Designing a minibinder against an SRPBCC family protein from Chloroflexota

Target sequence: MDVFKTSSRDVRRSSGAHPKAVTVSRSRTIAASPAAIFAVLSDPARLAGVLPRVTQVEVIERGASSARVVAHMRLTPFNALRAEGEVRWLQDREIVFATRHPVAVETRLLLCPEDGGTRLDATLTLDLTPLMGPLAALVPHDQVARAAAPDLEATLQAIARASEHR

Starting binder sequence: QEEEEEIEELELQLLIMREILKIMLKDFKDAKKKGNRKEARKRKKRFRKFLRAYRRMKARFERIRERERRRRRRRQ

Modelled complex:
């Protein structure tokens, strides 16, 4: 069953996932093991090198399978942003980055072993409602998703390069 | 202190709204280039609506920022 087309909830638009949430999914096959890819994604210094617009990932607190972090970002040459968030992971299988401020953003990365490498499945979810309230309804989700897709594709490519080179 | 946090939050909101406006403007122009007049008109209408919202928020930000500047001058 296709997860994106089969909501666990009701049929009608009235109650599904927030209609104001933007979702983008991309996949890439990488010629590296899940462990090699995970090593890139779990190292804050290397992670900053593969995330677009991120200059630094600072770890504030670290647990066994989660960490509180601050991502330092440059959205434009003149505007820097500090985003507090959380990273959760399953070793060699999954990493989830999530922030709540200024917008609710989640990036989920799944590492699926395949013959000759790994399929990396990436899903970015963006909810503008906390920042914009009713104005979030004016945001064209399909247009924002189209604009975000190249960044997600570039991220997957950067992860592939970092993982295949080690 | 409370107004300083409000100023920072509004500034960030304005920054993100500007990025969304850029996306919406580009998408409108793309539809216009392709000759899809119905879609271009729809995107232009959404862009103008969001732009009006942005301008209202920017005006609010400027009022709050000016009030904070006056408060700081009076303390000094």
């Amino acid at each position: 069953m296709d997860v994106f087309k089969t909501s666990s909830r009701d049929v009608r638009r009235s109650s599904g996932a927030h209609p104001k949430a933007v979702t983008v999914s991309r996949s890439r096959t990488i010629a590296a093991s899940p462990a090699a890819i995970f090593a890139v994604l779990s190292d804050p210094a290397r992670l900053a090198g593969v995330l677009p617009r991120v200059t630094q990932v600072e770890v504030i607190e670290r647990g066994a399978s989660s960490a509180r972090v601050v991502a330092h970002m440059r959205l434009t040459p003149f505007n820097a942003l500090r985003a507090e968030g959380e990273v959760r992971w399953l070793q060699d299988r999954e990493i989830v980055f999530a922030t709540r401020h200024p917008v609710a953003v989640e990036t989920r990365l799944l590492l699926c072993p395949e013959d000759g490498g790994t399929r990396l499945d990436a899903t970015l979810t963006l909810d503008l409602t906390p920042l914009m309230g009713p104005l979030a309804a004016l945001v064209p989700h399909d247009q924002v998703a189209r604009a975000a897709a190249p960044d997600l594709e570039a991220t997957l490519q950067a992860i592939a390069r970092a993982s295949e080179h080690r | 202190q409370e107004e300083e946090e409000e100023i920072e939050e509004l500034e960030l909101q304005l920054l993100i709204m500007r990025e969304i406006l850029k996306i919406m403007l580009k998408d409108f122009k793309d539809a216009k280039k392709k000759g899809n007049r119905k879609e271009a008109r729809k995107r232009k209408k959404r862009f103008r609506k969001f732009l009006r919202a942005y301008r209202r928020m920017k005006a609010r930000f400027e009022r709050i920022r000016e009030r904070e500047r006056r408060r700081r001058r009076r303390r000094q």

All structures and effects on binding described here come from computer predictions, not measurements.

1. What does Ile16→Val do in the binder's first helix? Predicted affinity stays about the same, so the starting design remains the current lead. Isoleucine touches the target's Pro102 and Leu131, while valine, one carbon smaller, keeps only Leu131. The contact with Pro102 from this position appears dispensable.

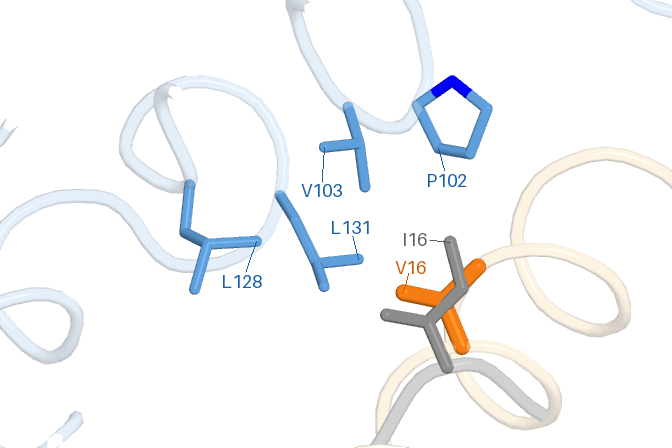
Ile16→Val near target Pro102 and Leu131, with the old side chain gray, the new one orange and target residues blue. Dashes in these pictures mark polar contacts in a single prediction; the discussion ignores those that don't recur across predictions.

2. How does the binder fare with Ile20→Val/Arg46→Lys? It scores about level with the current lead, and neither change is kept. Position 20, on the first helix, trades target Leu128 for Met132 while holding Val139. On the second helix, Arg46 only grazes target Pro140, whereas lysine rests against Leu138. Binder Lys49 also picks up target Leu135, so the gains and losses may simply cancel.

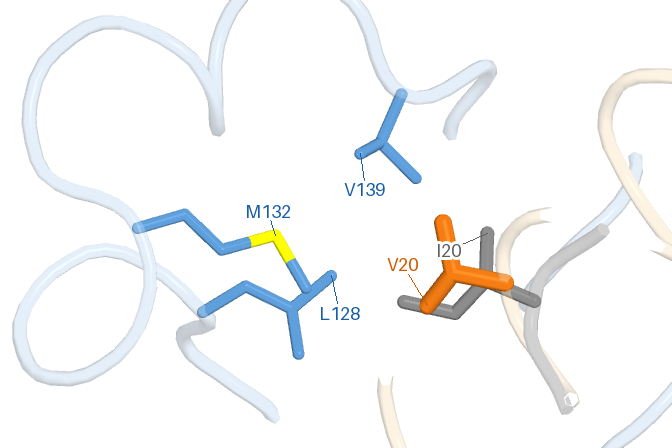
Ile20→Val beside target Leu128, Met132 and Val139.

3. What comes of Gln13→Arg/Leu15→Tyr/Ile16→Val, all on the first helix? The trio is predicted to boost binding and becomes the current lead. Arginine preserves glutamine's contact with target Leu131, including a hydrogen bond to its backbone. Tyrosine gives up leucine's contacts with target Leu75 and Asn79 without finding a steady partner, and position 16 exchanges target Pro102 for Met132.

The binder also shifts on the target, and the contacts offer no clear explanation for the gain. Since Ile16→Val alone makes little difference, the benefit presumably involves the other changes or the combination.

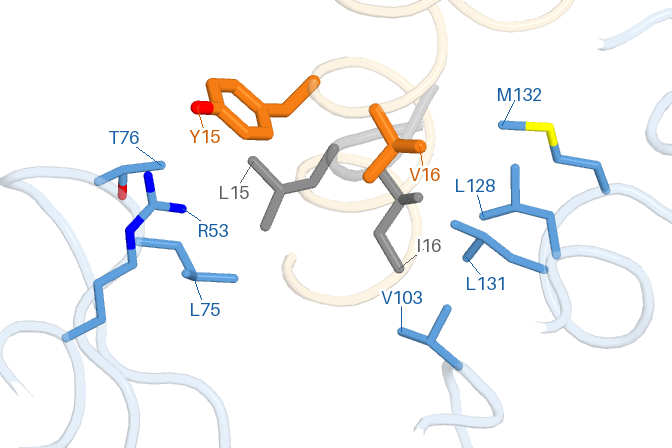
Leu15→Tyr/Ile16→Val with target residues including Leu75, Thr76, Leu131 and Met132.

4. Where does Glu9→Asp/Ile23→Val/Arg46→Asn leave the binder? Predicted affinity decreases, and the current lead stands. Position 9 still meets target Pro102, and position 46 still only brushes target Leu138. Position 23 keeps target Gln143 but swaps Val144 for Arg146 and Ala147. Although binder Tyr15 gains a hydrogen bond to target Arg53, binder Val16 and Met24 lose target Met132 and Pro140, respectively. The lost nonpolar packing may outweigh the gains, but no single change can be blamed.

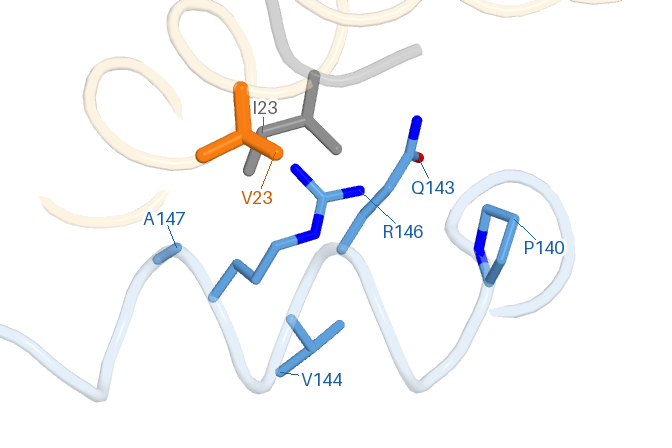
Ile23→Val near target Gln143, Val144, Arg146 and Ala147.

5. What happens with Val16→Glu alone? The calculation disfavors it, so valine stays. Valine lies against target Leu131 and Met132, while glutamate meets Pro102, Val103 and Leu131. These nonpolar side chains offer a charged group little compensation for leaving water, which probably explains the result. Binder Ile20, Phe50 and Ala53 also lose hydrophobic contacts.

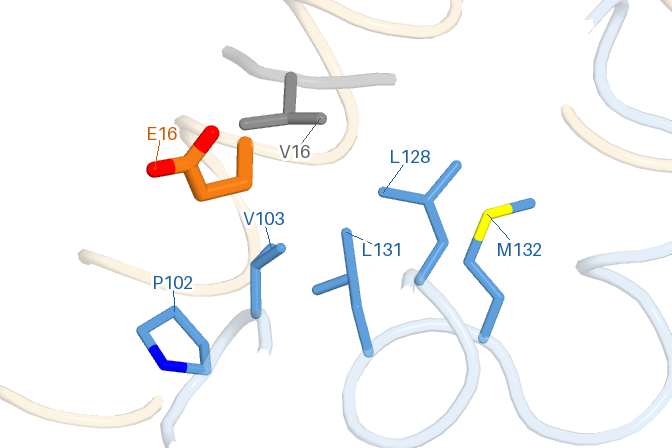
Val16→Glu among target Pro102, Val103, Leu131 and Met132.

6. How does Ile23→Phe/Phe50→Leu compare? It scores below the current lead and is set aside. Position 23 leaves target Gln143 and Val144 for Ala147. On the binder's second helix, Phe50 spans target Met132, Leu135 and Leu138, but leucine reaches only Leu138. Poorer coverage of this hydrophobic patch is a plausible cause, though the round does not separate the two changes.

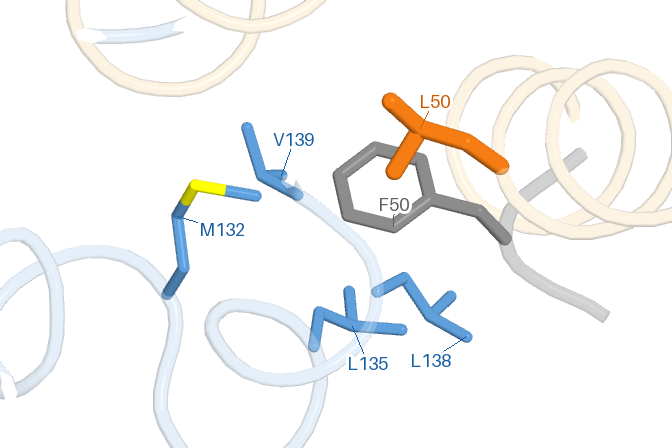
Phe50→Leu facing target Met132, Leu135, Leu138 and Val139.

7. What about Arg46→Ile/Phe50→Asn on the second helix? By the model, this variant is far less likely to bind, and it is dropped. It cannot be placed reliably on the target, so its contacts are unknown. In the current lead, Arg46 is marginal to the interface while Phe50 covers a hydrophobic patch. A small polar asparagine would probably suit that patch poorly, although either change could contribute.

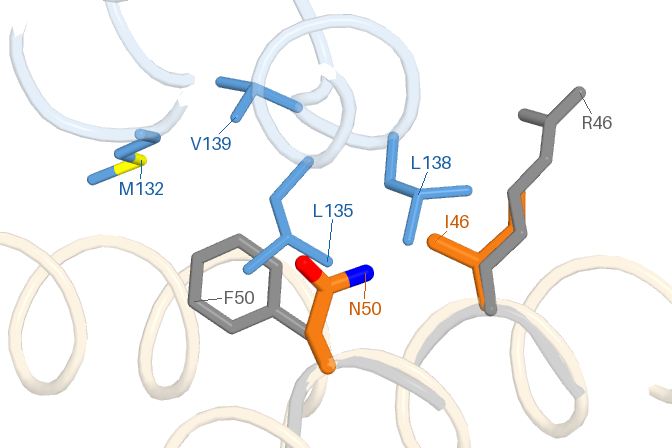
Arg46→Ile/Phe50→Asn, overlaid on the earlier design's pose, near target Met132, Leu135 and Leu138.

8. What is the effect of Leu12→Ile/Ala53→Met, one change on each helix? Predicted affinity decreases sharply, and neither is retained. Binder Leu12 touches target Leu75, Leu81 and Pro102, whereas isoleucine misses Leu75. Methionine meets target Leu135 just as alanine does, and binder Val16 loses target Met132. Altered branching at 12 or extra bulk at 53 may spoil the fit, but these modest contact differences do not explain so large a drop.

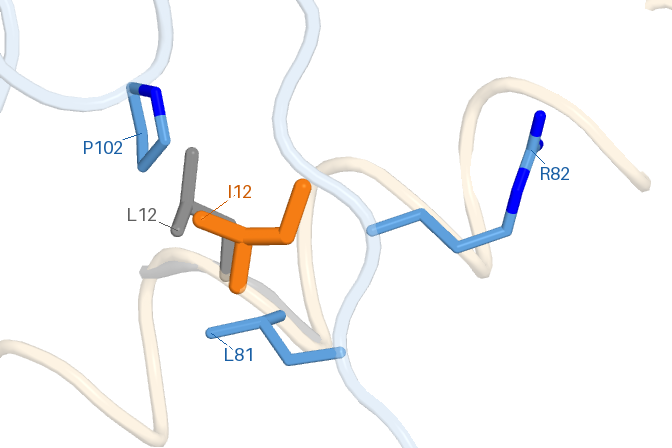
Leu12→Ile near target Leu81, Arg82 and Pro102, with the old binder overlaid on the new pose.

9. How does the model respond to Glu9→Gln/Leu12→Tyr/Ala53→Glu? The set is predicted to diminish binding, leaving the current lead in place. Glutamine only skims target His101 and Pro102, loosening glutamate's contact with the proline, while tyrosine keeps leucine's partners. The new glutamate at 53 brings a charge beside target Leu135, a possible mismatch. Despite added contacts along the first helix, binder Val16 loses target Met132 and binder Phe50 loses target Leu138.

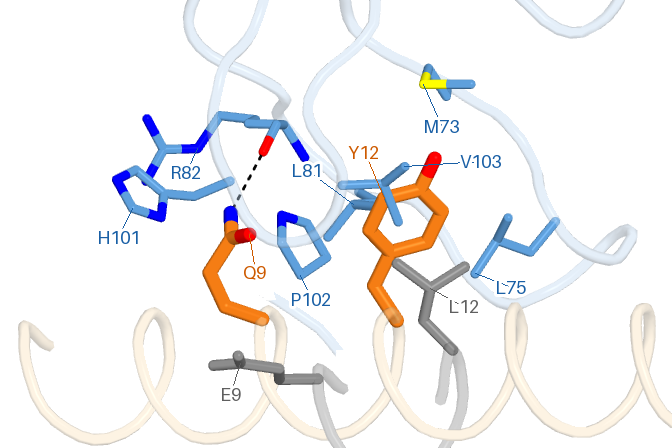
Glu9→Gln/Leu12→Tyr with target Leu75, Leu81, His101 and Pro102.

10. What follows from Arg13→Lys/Lys49→Glu? This pair is disfavored by the calculation and goes no further. Lysine at 13 touches target Leu131 and Pro102 but lacks arginine's hydrogen bond to the Leu131 backbone. Position 49 stays against target Leu138 despite its reversed charge, and binder Val16 loses target Met132. The missing hydrogen bond is a reasonable suspect, though the charge reversal may matter too.

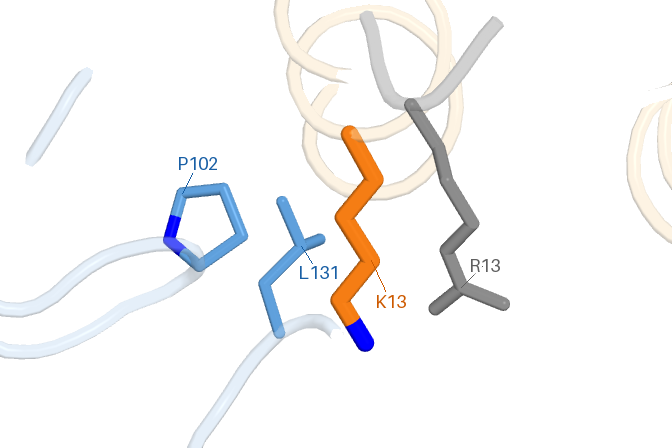
Arg13→Lys beside target Pro102 and Leu131.

11. What does Glu9→Phe do by itself? Predicted affinity increases, making this the current lead. Glutamate contacts only target Pro102, whereas the aromatic ring reaches His101, Pro102 and Leu131. It likely helps by bridging a target loop and helix with a broad nonpolar surface. Binder Glu8, Leu12 and Met57 also gain contacts with target Leu81, Leu131 and Leu135, respectively.

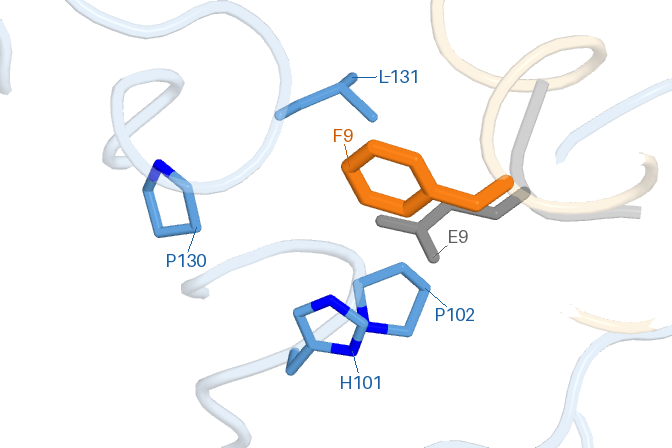
Glu9→Phe near target His101, Pro102, Pro130 and Leu131.

12. How does Leu12→Phe/Met24→Glu/Phe50→Tyr turn out? It scores far below the current lead and is discarded. Phenylalanine at 12 adds target Val103, and tyrosine at 50 keeps target Met132 and Leu138, but glutamate at 24 nearly loses methionine's contact with target Pro140. Binder Glu8, Tyr15 and Ile20 lose contacts as well. Crowding at 12, or polar groups on nonpolar surfaces at 24 and 50, could be responsible.

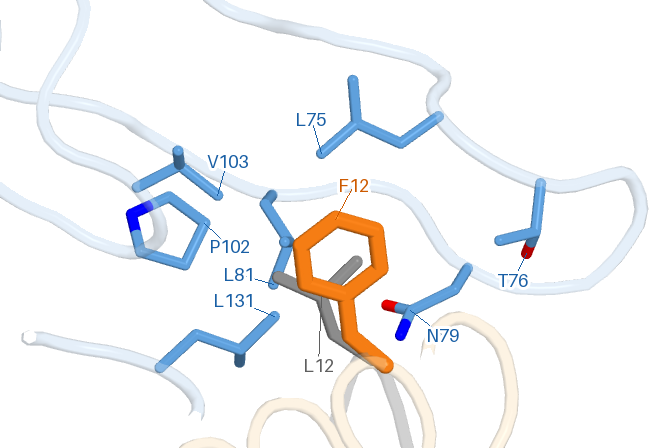
Leu12→Phe among target Leu75, Leu81, Pro102, Val103 and Leu131.

13. Where does Ile20→Phe/Lys49→Met land? The calculation favors it, and both changes carry forward. Binder Ile20 touches target Met132 and Val139, while phenylalanine extends across Leu128, Val139, Gln143, Val144 and Ala147. Methionine at 49 has less contact with target Leu138 than lysine does. Binder Asp27 gains a salt bridge to target Arg146, though it also nears the like-charged Asp142. The ring's wider reach is the likeliest source of the gain, but it is not tested alone.

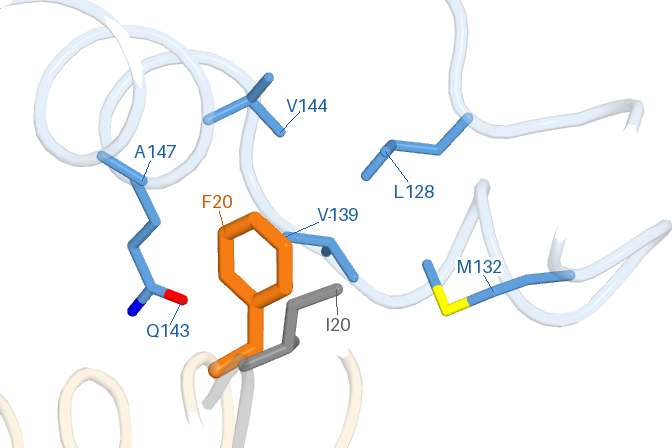
Ile20→Phe with target Leu128, Val139, Gln143, Val144 and Ala147.

14. What results from Ile23→Met/Ala53→Gly? The design is more likely to bind, by the model, and takes over as the current lead. Flexible methionine keeps target Gln143 and adds Arg146. Glycine gives up most of alanine's contact with target Leu135, but binder Phe50 now reaches that residue, and binder Met17 meets target Met132. Removing the side chain at 53 may let its neighbors settle closer, although either change could supply the benefit.

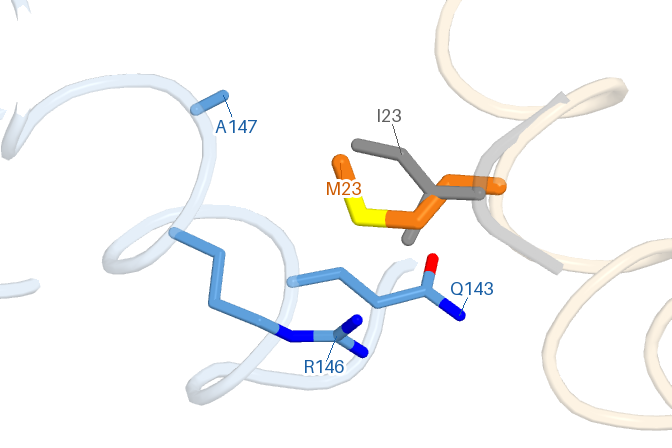
Ile23→Met beside target Gln143, Arg146 and Ala147.

15. How does the binder fare with Phe9→Asp/Phe50→Leu? The pair is predicted to diminish binding and is not adopted. Aspartate holds none of the ring's contacts with target His101, Pro102 and Leu131. Leucine keeps target Leu135 and Leu138 but loses Met132 and Val139, and binder Arg46 loses a hydrogen bond to the backbone of target Leu138. Reduced hydrophobic coverage at both sites probably contributes.

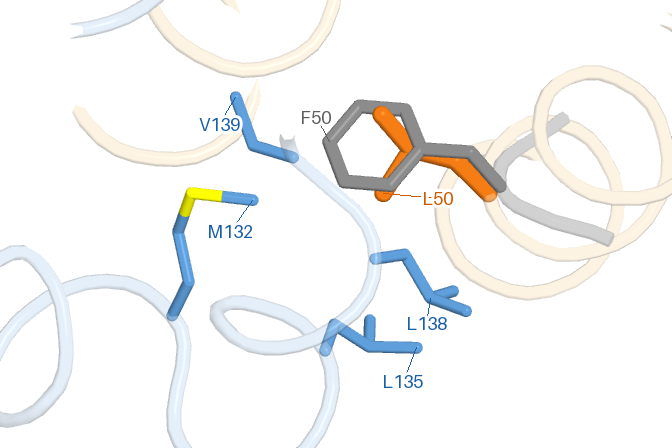
Phe50→Leu near target Met132, Leu135, Leu138 and Val139.

The best design overall comes from round 14 and scores far above the start. It carries Glu9→Phe/Gln13→Arg/Leu15→Tyr/Ile16→Val/Ile20→Phe/Ile23→Met/Lys49→Met/Ala53→Gly.

Final binder sequence: QEEEEEIEFLELRLYVMREFLKMMLKDFKDAKKKGNRKEARKRKKRFRMFLRGYRRMKARFERIRERERRRRRRRQ

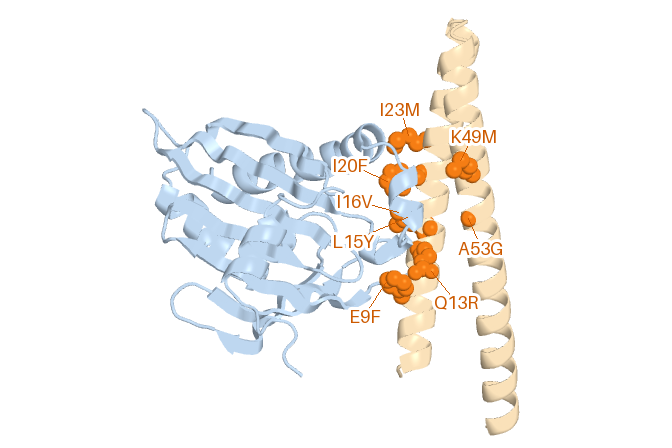
The final complex, with the target pale blue, the binder pale orange and side chains that differ from the start as orange spheres.

What does this target want from a binder? The predictions favor broad hydrophobic coverage, with phenylalanine at binder position 9 against target His101, Pro102 and Leu131, at 20 against target Leu128, Val139 and Val144, and at 50 against target Met132, Leu135 and Leu138. Of these, only position 9 is supported by an isolated change. Around the rings, the favored designs have leucine at 12, a compact nonpolar residue at 16, methionine at 23 and 24, and little or no side chain at 53. They also retain a hydrogen bond from binder position 13 to the backbone of target Leu131, and the best pairs binder Asp27 with target Arg146.

The calculations argue against a negative charge at binder position 16. With less certainty, because the changes come in groups, they also disfavor replacing binder Leu12 or Phe50, enlarging position 53, putting lysine at 13, or introducing glutamate at 24 or 49. Aromatic bulk appears useful only where it fits, since the variants with rings at 12 or 23 all have lower predicted affinity.